# Nanobody design against a WYL domain-containing protein

Target, a WYL domain-containing protein from Betaproteobacteria: MQVIKEAIKNKQTLMICYKGLPRIIEAHVYGANSAGQEFVRGYQIGGASCTDEVGWKLLDVRKIQAVTIIPDQHFAKPRQGYVRNDPAITTVYAQV

Starting nanobody: EVQLVESGGGLVQAGGSLRLSCVASGITISNNITAWYRQPPGNERDWVATIYRKTTIAADSVKGRFTVSRDNAKNTLYLQMNSLEPEDTATYYCWDFKFKIWGQGTLVTVSS

Backbone model:
């Protein structure tokens, strides 16, 4: 998941396909829980989901079917509601 | 009237190519998230490829063989399908995520 780390470092917006649904995501944290399962904490700004289409999501990396950086689309600062020390992600590989 | 109309399907031998079109009317799709899905006989619809602005992504099963594109002046979404395999046999649908509408689909049959 080098693409996700790069996007977090540079605050670049991602386009993903997650469980068959396209999503436009501002990834804020990538890491693992205590069991070693990998997650992305991101803010969804567009696309589809099983819940609200805009807002904070915890994405299981195993369910990401495709991911790419959207060229020339960045976010300037963390979204409101961003929590450092996310309890779902105990080992941080990258964060905003 | 809001409508998506797929065309370009047909019968093709394995290894062949087809280009599908999805013409939108009554809505403008140029900046929307739009996608191709396919439904193999007797199965659920599967995601194929998505375009948003100039950025595209595709399912691993079609990556390198299928290319999604959009002509904004013609309000048309395309799917170029190369190196077709019998497993690509399905009805292909386009979907617009802003207006949440499907087309009627176009059948692609790939014979071995």
């Amino acid at each position: 998941m080098q693409v996700i780390k790069e996007a977090i470092k540079n605050k670049q917006t991602l386009m993903i396909c997650y469980k068959g649904l396209p999503r436009i995501i501002e990834a804020h944290v990538y890491g693992a829980n205590s069991a070693g399962q990998e997650f992305v904490r991101g803010y969804q700004i567009g696309g589809a989901s099983c819940t609200d289409e805009v807002g904070w999501k915890l994405l299981d990396v195993r369910k990401i079917q495709a991911v790419t950086i959207i060229p020339d689309q960045h976010f300037a600062k963390p979204r409101q509601g961003y929590v450092r020390n996310d309890p779902a992600i105990t080992t941080v590989y990258a964060q905003v | 009237e809001v409508q998506l109309v797929e065309s370009g399907g047909g019968l093709v031998q394995a290894g062949g190519s087809l280009r599908l079109s999805c013409v939108a009317s009554g809505i403008t799709i140029s900046n929307n998230i739009t996608a191709w899905y396919r439904q193999p006989p007797g199965n659920e619809r599967d995601w194929v490829a998505t375009i948003y602005r100039k950025t595209t992504i595709a399912a691993d099963s079609v990556k390198g063989r299928f290319t999604v594109s959009r002509d904004n002046a013609k309000n048309t979404l395309y799917l170029q399908m190369n190196s077709l395999e019998p497993e690509d046999t399905a009805t292909y649908y386009c979907w617009d995520f802003k207006f949440k509408i499907w087309g009627q689909g176009t059948l692609v049959t790939v014979s071995s």

The site is largely nonpolar. The nanobody's CDR2 lies against target strands bearing Met15, Ile24, Ala66, Thr68 and Ile70, while CDR1 and CDR3 meet at the target's Pro22. Binder Tyr37 hydrogen-bonds to the backbone of target Gly20, binder Arg53 to target Gln73, and binder Lys100 forms a salt bridge with target Glu53.

All structures and outcomes here are computed predictions, with no experimental measurement behind them. Mutations are always in the binder, and numbering runs sequentially along each chain, without an antibody scheme.

## 1. Positions 50, 52 and 56

This variant changes threonine 50 to methionine, tyrosine 52 to glutamine and threonine 56 to tyrosine, all in CDR2. On the target, Thr50 touches Pro22, Tyr52 covers Ile24 and Ile70, and Thr56 grazes Met15 and Thr68.

It is predicted to bind more weakly than the start. Met50 adds target Met15 and Cys17, but Gln52 and Tyr56 make only glancing contact, and the polar links from binder Arg53 and Lys100 disappear. These losses probably outweigh the extra packing.

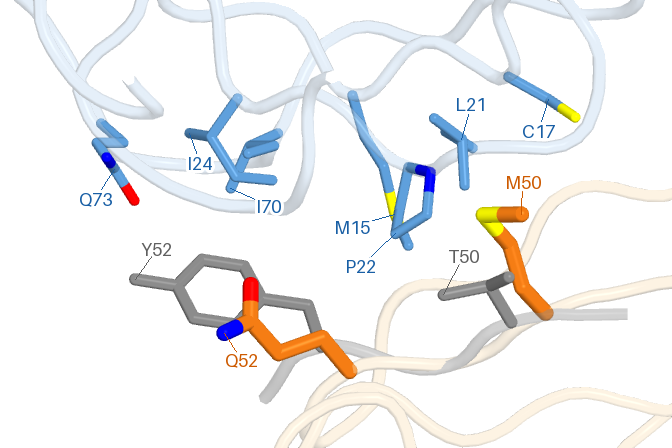
Threonine 50 to methionine and tyrosine 52 to glutamine, with old side chains gray, new ones orange, and target residues including Met15, Pro22 and Ile24 blue. In every panel, a dashed line is a polar contact in that particular model; the description keeps to bonds found in a majority of the models.

## 2. Positions 33, 52 and 53

The mutations are isoleucine 33 to threonine, tyrosine 52 to threonine and arginine 53 to tyrosine. Ile33, in CDR1, rests on target Pro22 and Ile24, next to Tyr52, while Arg53 bonds to target Gln73.

Binding is far less likely, by the model, and no reliable pose emerges. Two small threonines may leave the target's Ile24 poorly covered.

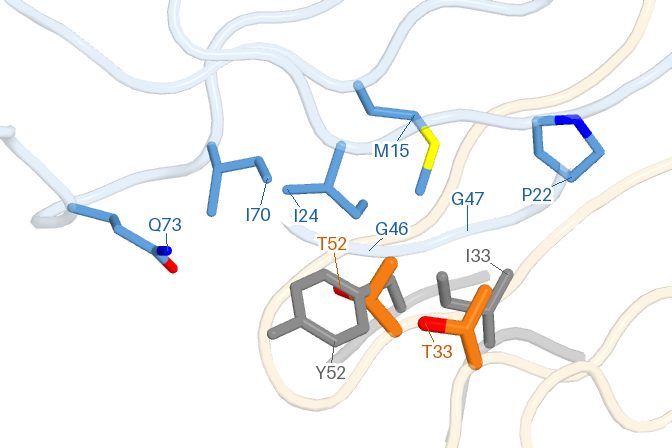
Tyrosine 52 to threonine and isoleucine 33 to threonine, near target Pro22, Ile24 and Ile70.

## 3. Positions 52, 53 and 55

Here CDR2 takes tyrosine 52 to leucine, arginine 53 to tyrosine and threonine 55 to tyrosine. The first two contact target Ile24, Ile70 and Gln73, and Thr55 sits against target Met15, Ile70 and Pro71.

The combination is computed to be strongly unfavorable, leaving the binder's placement uncertain. Adding greasy side chains is apparently not enough, perhaps because their shapes fit poorly around the target's Ile70.

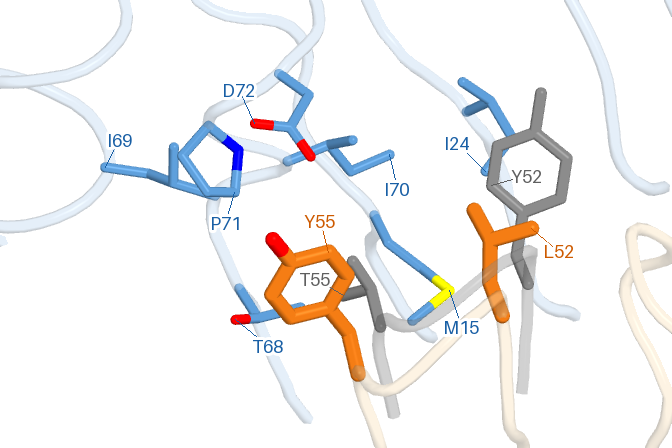
Threonine 55 to tyrosine and tyrosine 52 to leucine, beside target Met15, Ile70 and Pro71.

## 4. Positions 50, 56 and 97

This variant combines threonine 50 to lysine, threonine 56 to proline and phenylalanine 97 to leucine. Thr50 and CDR3's Phe97 both touch target Pro22, Phe97 also reaches target Ala48, and Thr56 is peripheral.

Predicted binding is much weaker, with no dependable complex. Lysine could bury a charge, and proline could distort CDR2, but neither is tested separately.

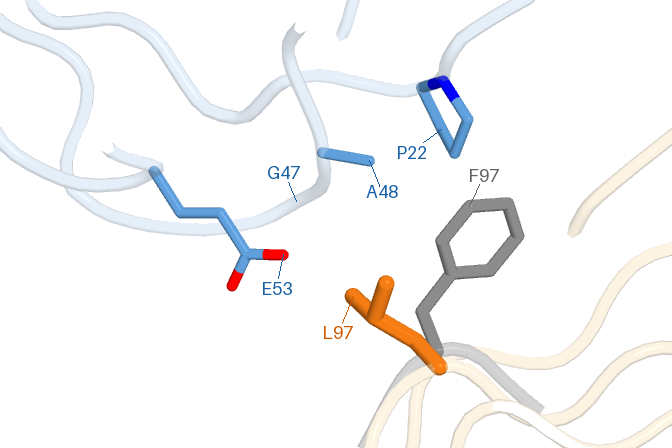
Phenylalanine 97 to leucine, overlaid on the earlier design's pose near target Pro22 and Ala48.

## 5. Positions 52, 57 and 97

The changes are tyrosine 52 to aspartate, isoleucine 57 to phenylalanine and phenylalanine 97 to glutamine. Ile57 nestles among target Met15, Ile16, Cys17, Ala66 and Thr68. The two rings cover target Ile24 and Ile70, and Pro22 and Ala48, respectively.

By the model, this variant is much less likely to bind, and its pose is unresolved. A plausible cost is placing a charged aspartate against the target's isoleucines.

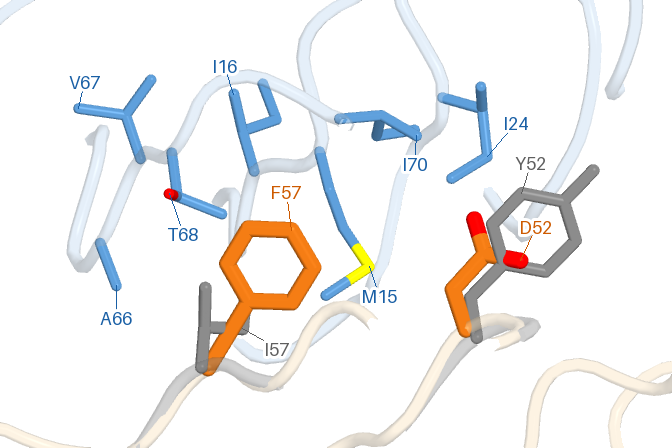
Isoleucine 57 to phenylalanine and tyrosine 52 to aspartate, overlaid on the earlier design's pose near target Met15, Ile24 and Thr68.

## 6. Position 33

A single mutation, isoleucine 33 to phenylalanine, enlarges the side chain lying on target Pro22 and Ile24.

The variant is predicted to bind more weakly. The ring keeps both partners and adds target Met15, Arg23 and Gly47, so the contacts do not explain the decline. Touching more residues need not mean fitting better.

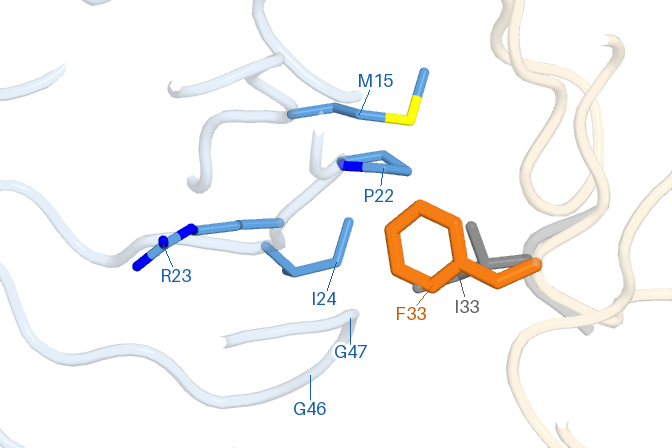
Isoleucine 33 to phenylalanine, among target Met15, Pro22, Arg23, Ile24 and Gly47.

## 7. Positions 52, 57 and 97

This set is tyrosine 52 to glutamine, isoleucine 57 to phenylalanine and phenylalanine 97 to leucine. The original residues sit on target Ile24 and Ile70, between Met15 and Thr68, and over Pro22, respectively.

The result is computed to be highly unfavorable and gives no trustworthy pose. Glutamine may cover the isoleucines poorly, as in variant 1, and a ring at 57 may be too bulky.

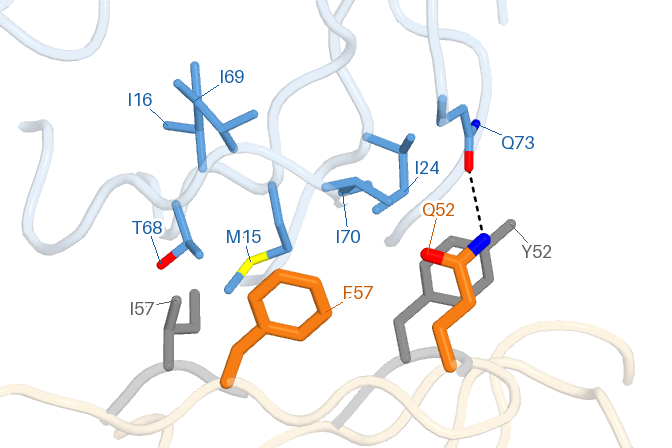
Isoleucine 57 to phenylalanine and tyrosine 52 to glutamine, near target Met15, Ile24, Thr68 and Ile70.

## 8. Positions 33, 55 and 57

The variant carries isoleucine 33 to leucine, threonine 55 to serine and isoleucine 57 to glycine. Ile33 touches target Pro22 and Ile24, while Thr55 and Ile57 share target Met15.

Binding becomes far less likely in the model, which cannot place the nanobody with confidence. Removing a methyl at 55 and the whole side chain at 57 probably hollows out the interface.

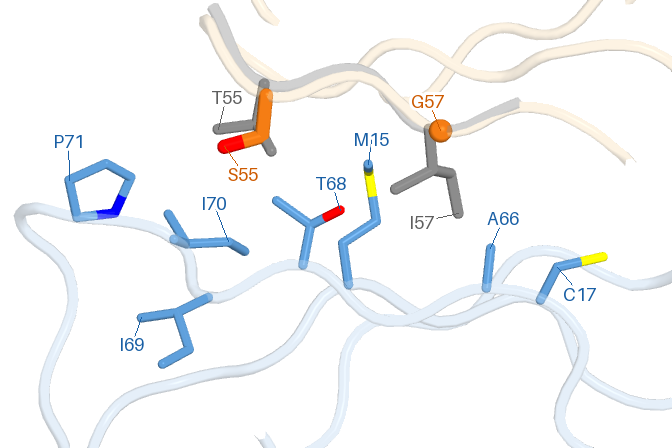
Threonine 55 to serine and isoleucine 57 to glycine, facing target Met15, Ala66, Thr68 and Ile70.

## 9. Positions 52, 55 and 57

The mutations are tyrosine 52 to asparagine, threonine 55 to asparagine and isoleucine 57 to aspartate. Together the original residues cover the target's patch around Met15, Ile24 and Ile70.

Much weaker binding is predicted, and no pose is convincing. Amides and carboxylates would give up water here while finding few hydrogen-bond partners, a likely penalty.

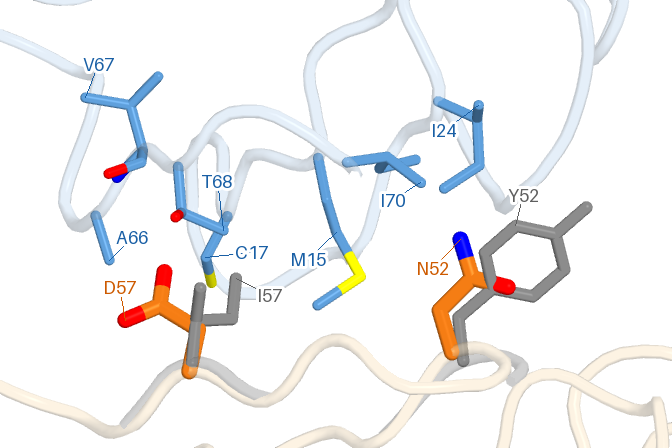
Isoleucine 57 to aspartate and tyrosine 52 to asparagine, overlaid on the earlier design's pose near target Met15, Ile24 and Ile70.

## 10. Position 97

Phenylalanine 97 to tyrosine adds a hydroxyl to the ring that rests on target Pro22 and Ala48.

Predicted binding is essentially unchanged, so the start remains the best design so far. Tyr97 hydrogen-bonds to target Glu53 and the Gly47 backbone and packs against Gly47 and Ala48, while binder Trp95 takes over Pro22. The new bonds may only repay the cost of removing water from those groups.

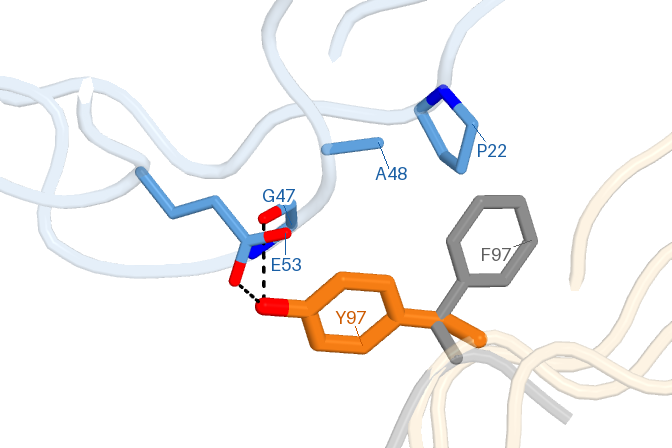
Phenylalanine 97 to tyrosine, beside target Pro22, Gly47, Ala48 and Glu53.

## 11. Position 52

Tyrosine 52 to isoleucine swaps the ring over target Ile24 and Ile70 for a shorter, branched side chain.

This is computed to be unfavorable, and the pose becomes uncertain. Since isoleucine is nonpolar, the position probably needs tyrosine's reach or flat face as well as hydrophobicity.

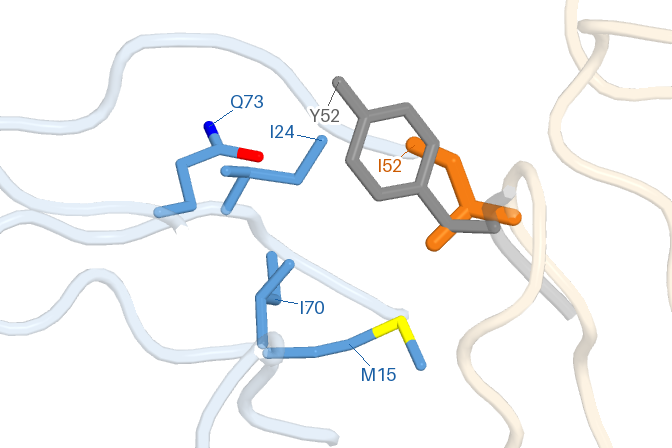
Tyrosine 52 to isoleucine, near target Met15, Ile24 and Ile70.

## 12. Position 57

Isoleucine 57 to leucine moves the branch point of the side chain lying among target Met15, Ile16, Cys17, Ala66 and Thr68.

The variant is predicted to bind more tightly and becomes the best design so far. Leu57 trades target Cys17 for Val67 and keeps the other partners. With size and polarity unchanged, a better match in shape is the likely reason.

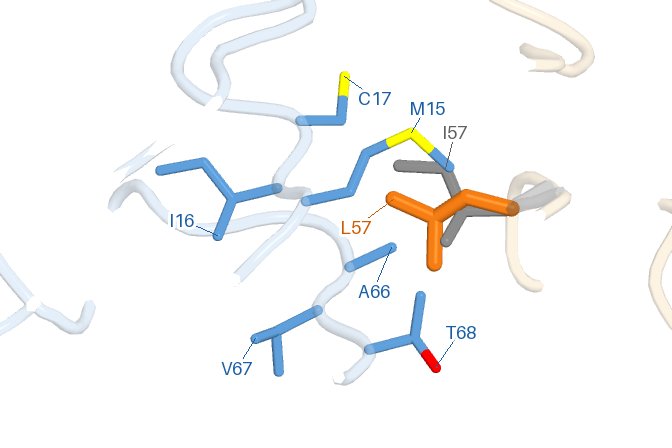
Isoleucine 57 to leucine, among target Met15, Cys17, Ala66, Val67 and Thr68.

## 13. Positions 28, 31 and 33

On the Leu57 design, CDR1 takes threonine 28 to isoleucine, asparagine 31 to threonine and isoleucine 33 to phenylalanine. Only Ile33 steadily touches the target, at Pro22 and Ile24.

Binding is less likely, by the model. Ile28 and Thr31 form no lasting contacts. Phe33 leaves target Pro22 and lies on Ile24, Gly46 and Gly47, while binder Trp47 loses target Gly20. The ring may be shifting the binder's seating.

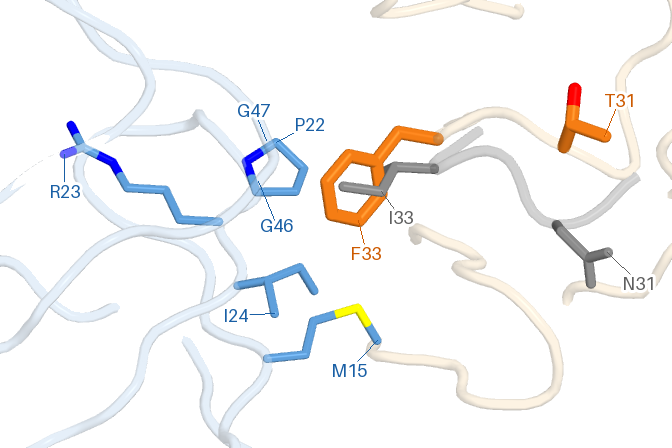
Isoleucine 33 to phenylalanine and asparagine 31 to threonine, with target Pro22, Ile24, Gly46 and Gly47.

## 14. Positions 33, 52 and 55

This variant brings isoleucine 33 to proline, tyrosine 52 to histidine and threonine 55 to aspartate. The original residues span the target from Pro22 across Ile24 to Ile70 and Pro71.

It is expected to bind far more weakly than the Leu57 design and has no well-defined pose. Proline may strain CDR1, while histidine and aspartate bring polarity to a greasy surface.

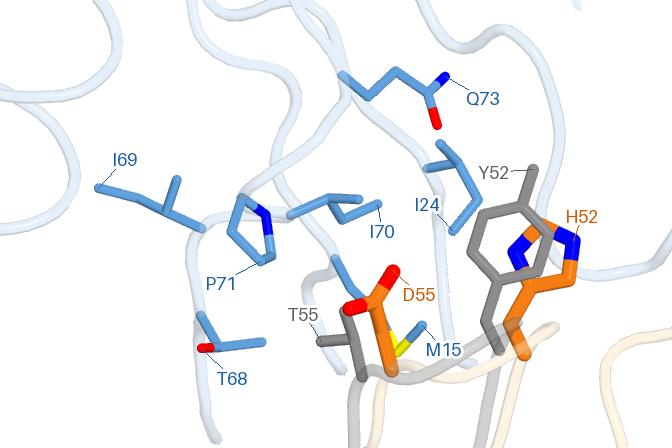
Threonine 55 to aspartate and tyrosine 52 to histidine, near target Met15, Ile24, Ile70 and Pro71.

## 15. Positions 33, 52 and 57

The changes are isoleucine 33 to arginine, tyrosine 52 to glutamate and leucine 57 to alanine. Ile33 and Tyr52 share target Ile24, and Leu57 lies between target Met15 and Thr68.

The computed effect is very unfavorable, with no credible placement. Charges beside the target's Ile24 and a gap at 57 could both contribute.

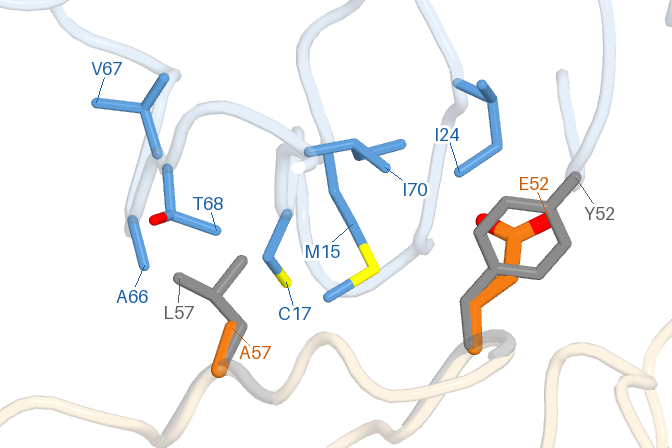
Leucine 57 to alanine and tyrosine 52 to glutamate, overlaid on the earlier design's pose near target Met15, Ile24 and Thr68.

## 16. Positions 33, 55 and 57

Here the mutations are isoleucine 33 to valine, threonine 55 to leucine and leucine 57 to valine. On the target, Ile33 meets Pro22 and Ile24, Thr55 meets Met15, Ile70 and Pro71, and Leu57 reaches Val67.

The variant is much less likely to bind, by the model, and lacks a reliable pose. All three replacements are nonpolar, which points to size: the valines may fall short, or Leu55 may crowd the target.

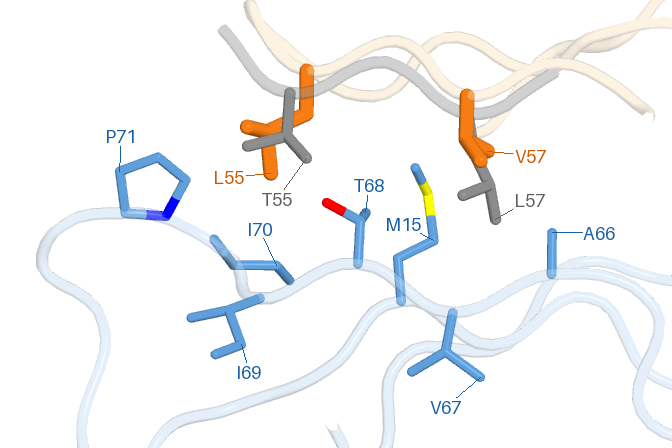
Leucine 57 to valine and threonine 55 to leucine, beside target Met15, Val67, Ile70 and Pro71.

## 17. Positions 33, 34 and 97

This variant joins isoleucine 33 to phenylalanine, threonine 34 to aspartate and phenylalanine 97 to valine. Ile33 and Phe97 both touch target Pro22, and reach Ile24 and Ala48 respectively. Thr34 has no steady contact.

Tighter binding is predicted, making this the best design so far. Phe33 contacts target Met15, Pro22, Arg23, Ile24 and Gly47, Val97 touches Gly47, and Asp34 stays clear. Binder Trp95 gains target Pro22 and Ala48, though binder Trp47 loses Gly20.

Phe33 is computed to be unfavorable alone on the starting design, so context seems to matter. The smaller Val97 may make room for both Phe33 and Trp95, but a role for Asp34 cannot be excluded.

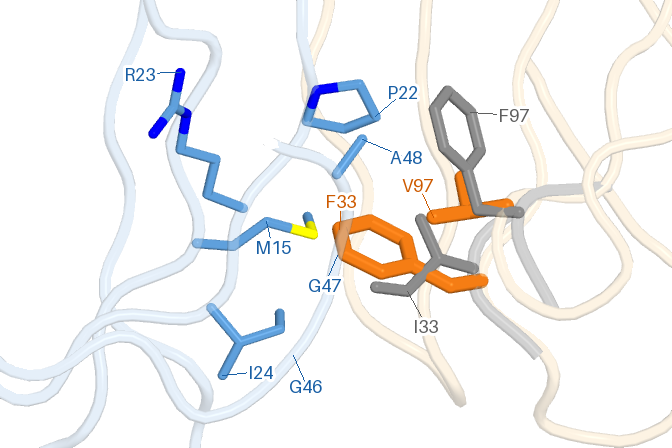
Isoleucine 33 to phenylalanine and phenylalanine 97 to valine, around target Pro22, Ile24, Gly47 and Ala48.

## 18. Position 28

Added to variant 17, threonine 28 to isoleucine alters a CDR1 residue with no lasting target contact.

Predicted binding stays about level, and the mutation is not kept. Ile28 also stays off the target, which probably explains the indifference.

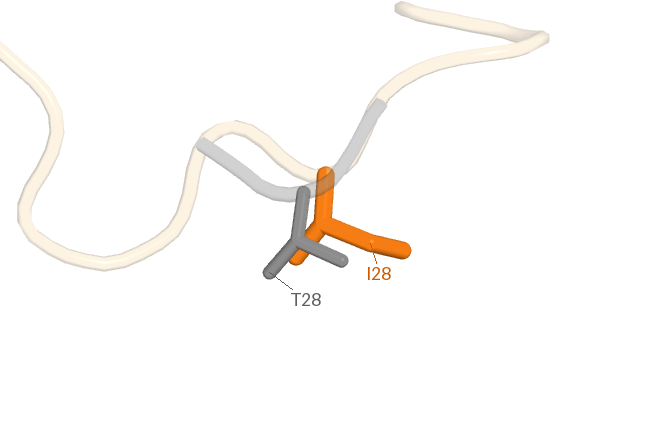
Threonine 28 to isoleucine, with no target residue close enough to draw.

## 19. Positions 31, 32 and 58

Also built on variant 17, this one has asparagine 31 to threonine, asparagine 32 to glutamine and alanine 58 to glycine. Neither asparagine steadily touches the target, and Ala58 only brushes target Ala66.

It is more likely to bind, by the model, and all three mutations are kept. The new residues add no contacts themselves. Elsewhere, binder Tyr52 picks up target Met15 as Phe33 releases it, and binder Val97 reaches target Pro22. The loops may settle differently, though no single mutation can be credited.

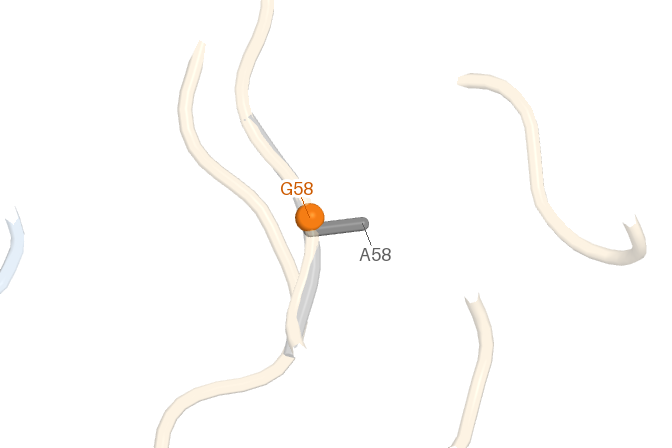
Alanine 58 to glycine, with no target residue close enough to draw.

## The resulting design

Variant 19 is the best overall: EVQLVESGGGLVQAGGSLRLSCVASGITISTQFDAWYRQPPGNERDWVATIYRKTTLGADSVKGRFTVSRDNAKNTLYLQMNSLEPEDTATYYCWDVKFKIWGQGTLVTVSS

It carries Thr31, Gln32, Phe33, Asp34, Leu57, Gly58 and Val97. It is predicted to bind far more tightly than the start, with a confidently modelled interface.

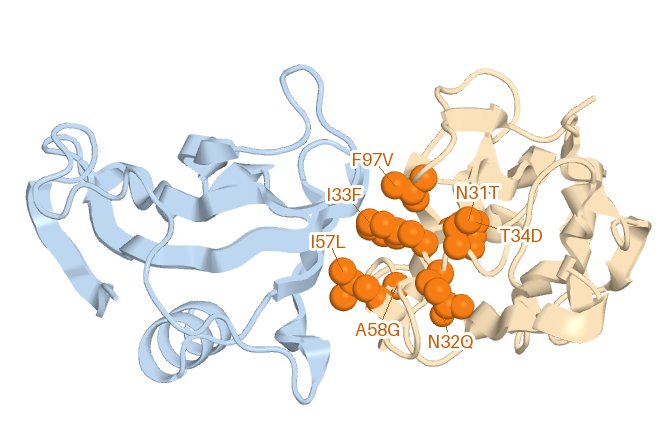
The whole final complex, with the target pale blue, the binder pale orange and side chains that differ from the start as orange spheres.

## What this target wants

The predictions favor a closely fitted, largely nonpolar CDR2. Binder Tyr52 covers target Met15, Ile24 and Ile70, and every variant replacing it fares worse. Leucine is preferred over isoleucine at 57, against target Met15 and Ala66 to Thr68. Compact threonines remain at 50 and 55, although neither is mutated alone.

Around the target's Pro22 and Gly47, the model favors binder Phe33 together with Asp34 and a small Val97, with Trp95 lying on target Leu21, Pro22 and Ala48. Framework Trp47 rests on target Cys17 and Ala66. The binder's polar links persist: Tyr37 to the Gly20 backbone, Arg53 to Gln73 and Lys100 to Glu53.

The predictions argue against charged or small polar residues on the nonpolar patch, against shrinking position 57, and against adding Phe33 while Phe97 remains, though most of this evidence comes from combined mutations. Extra contacts or hydrogen bonds alone do not ensure a predicted gain.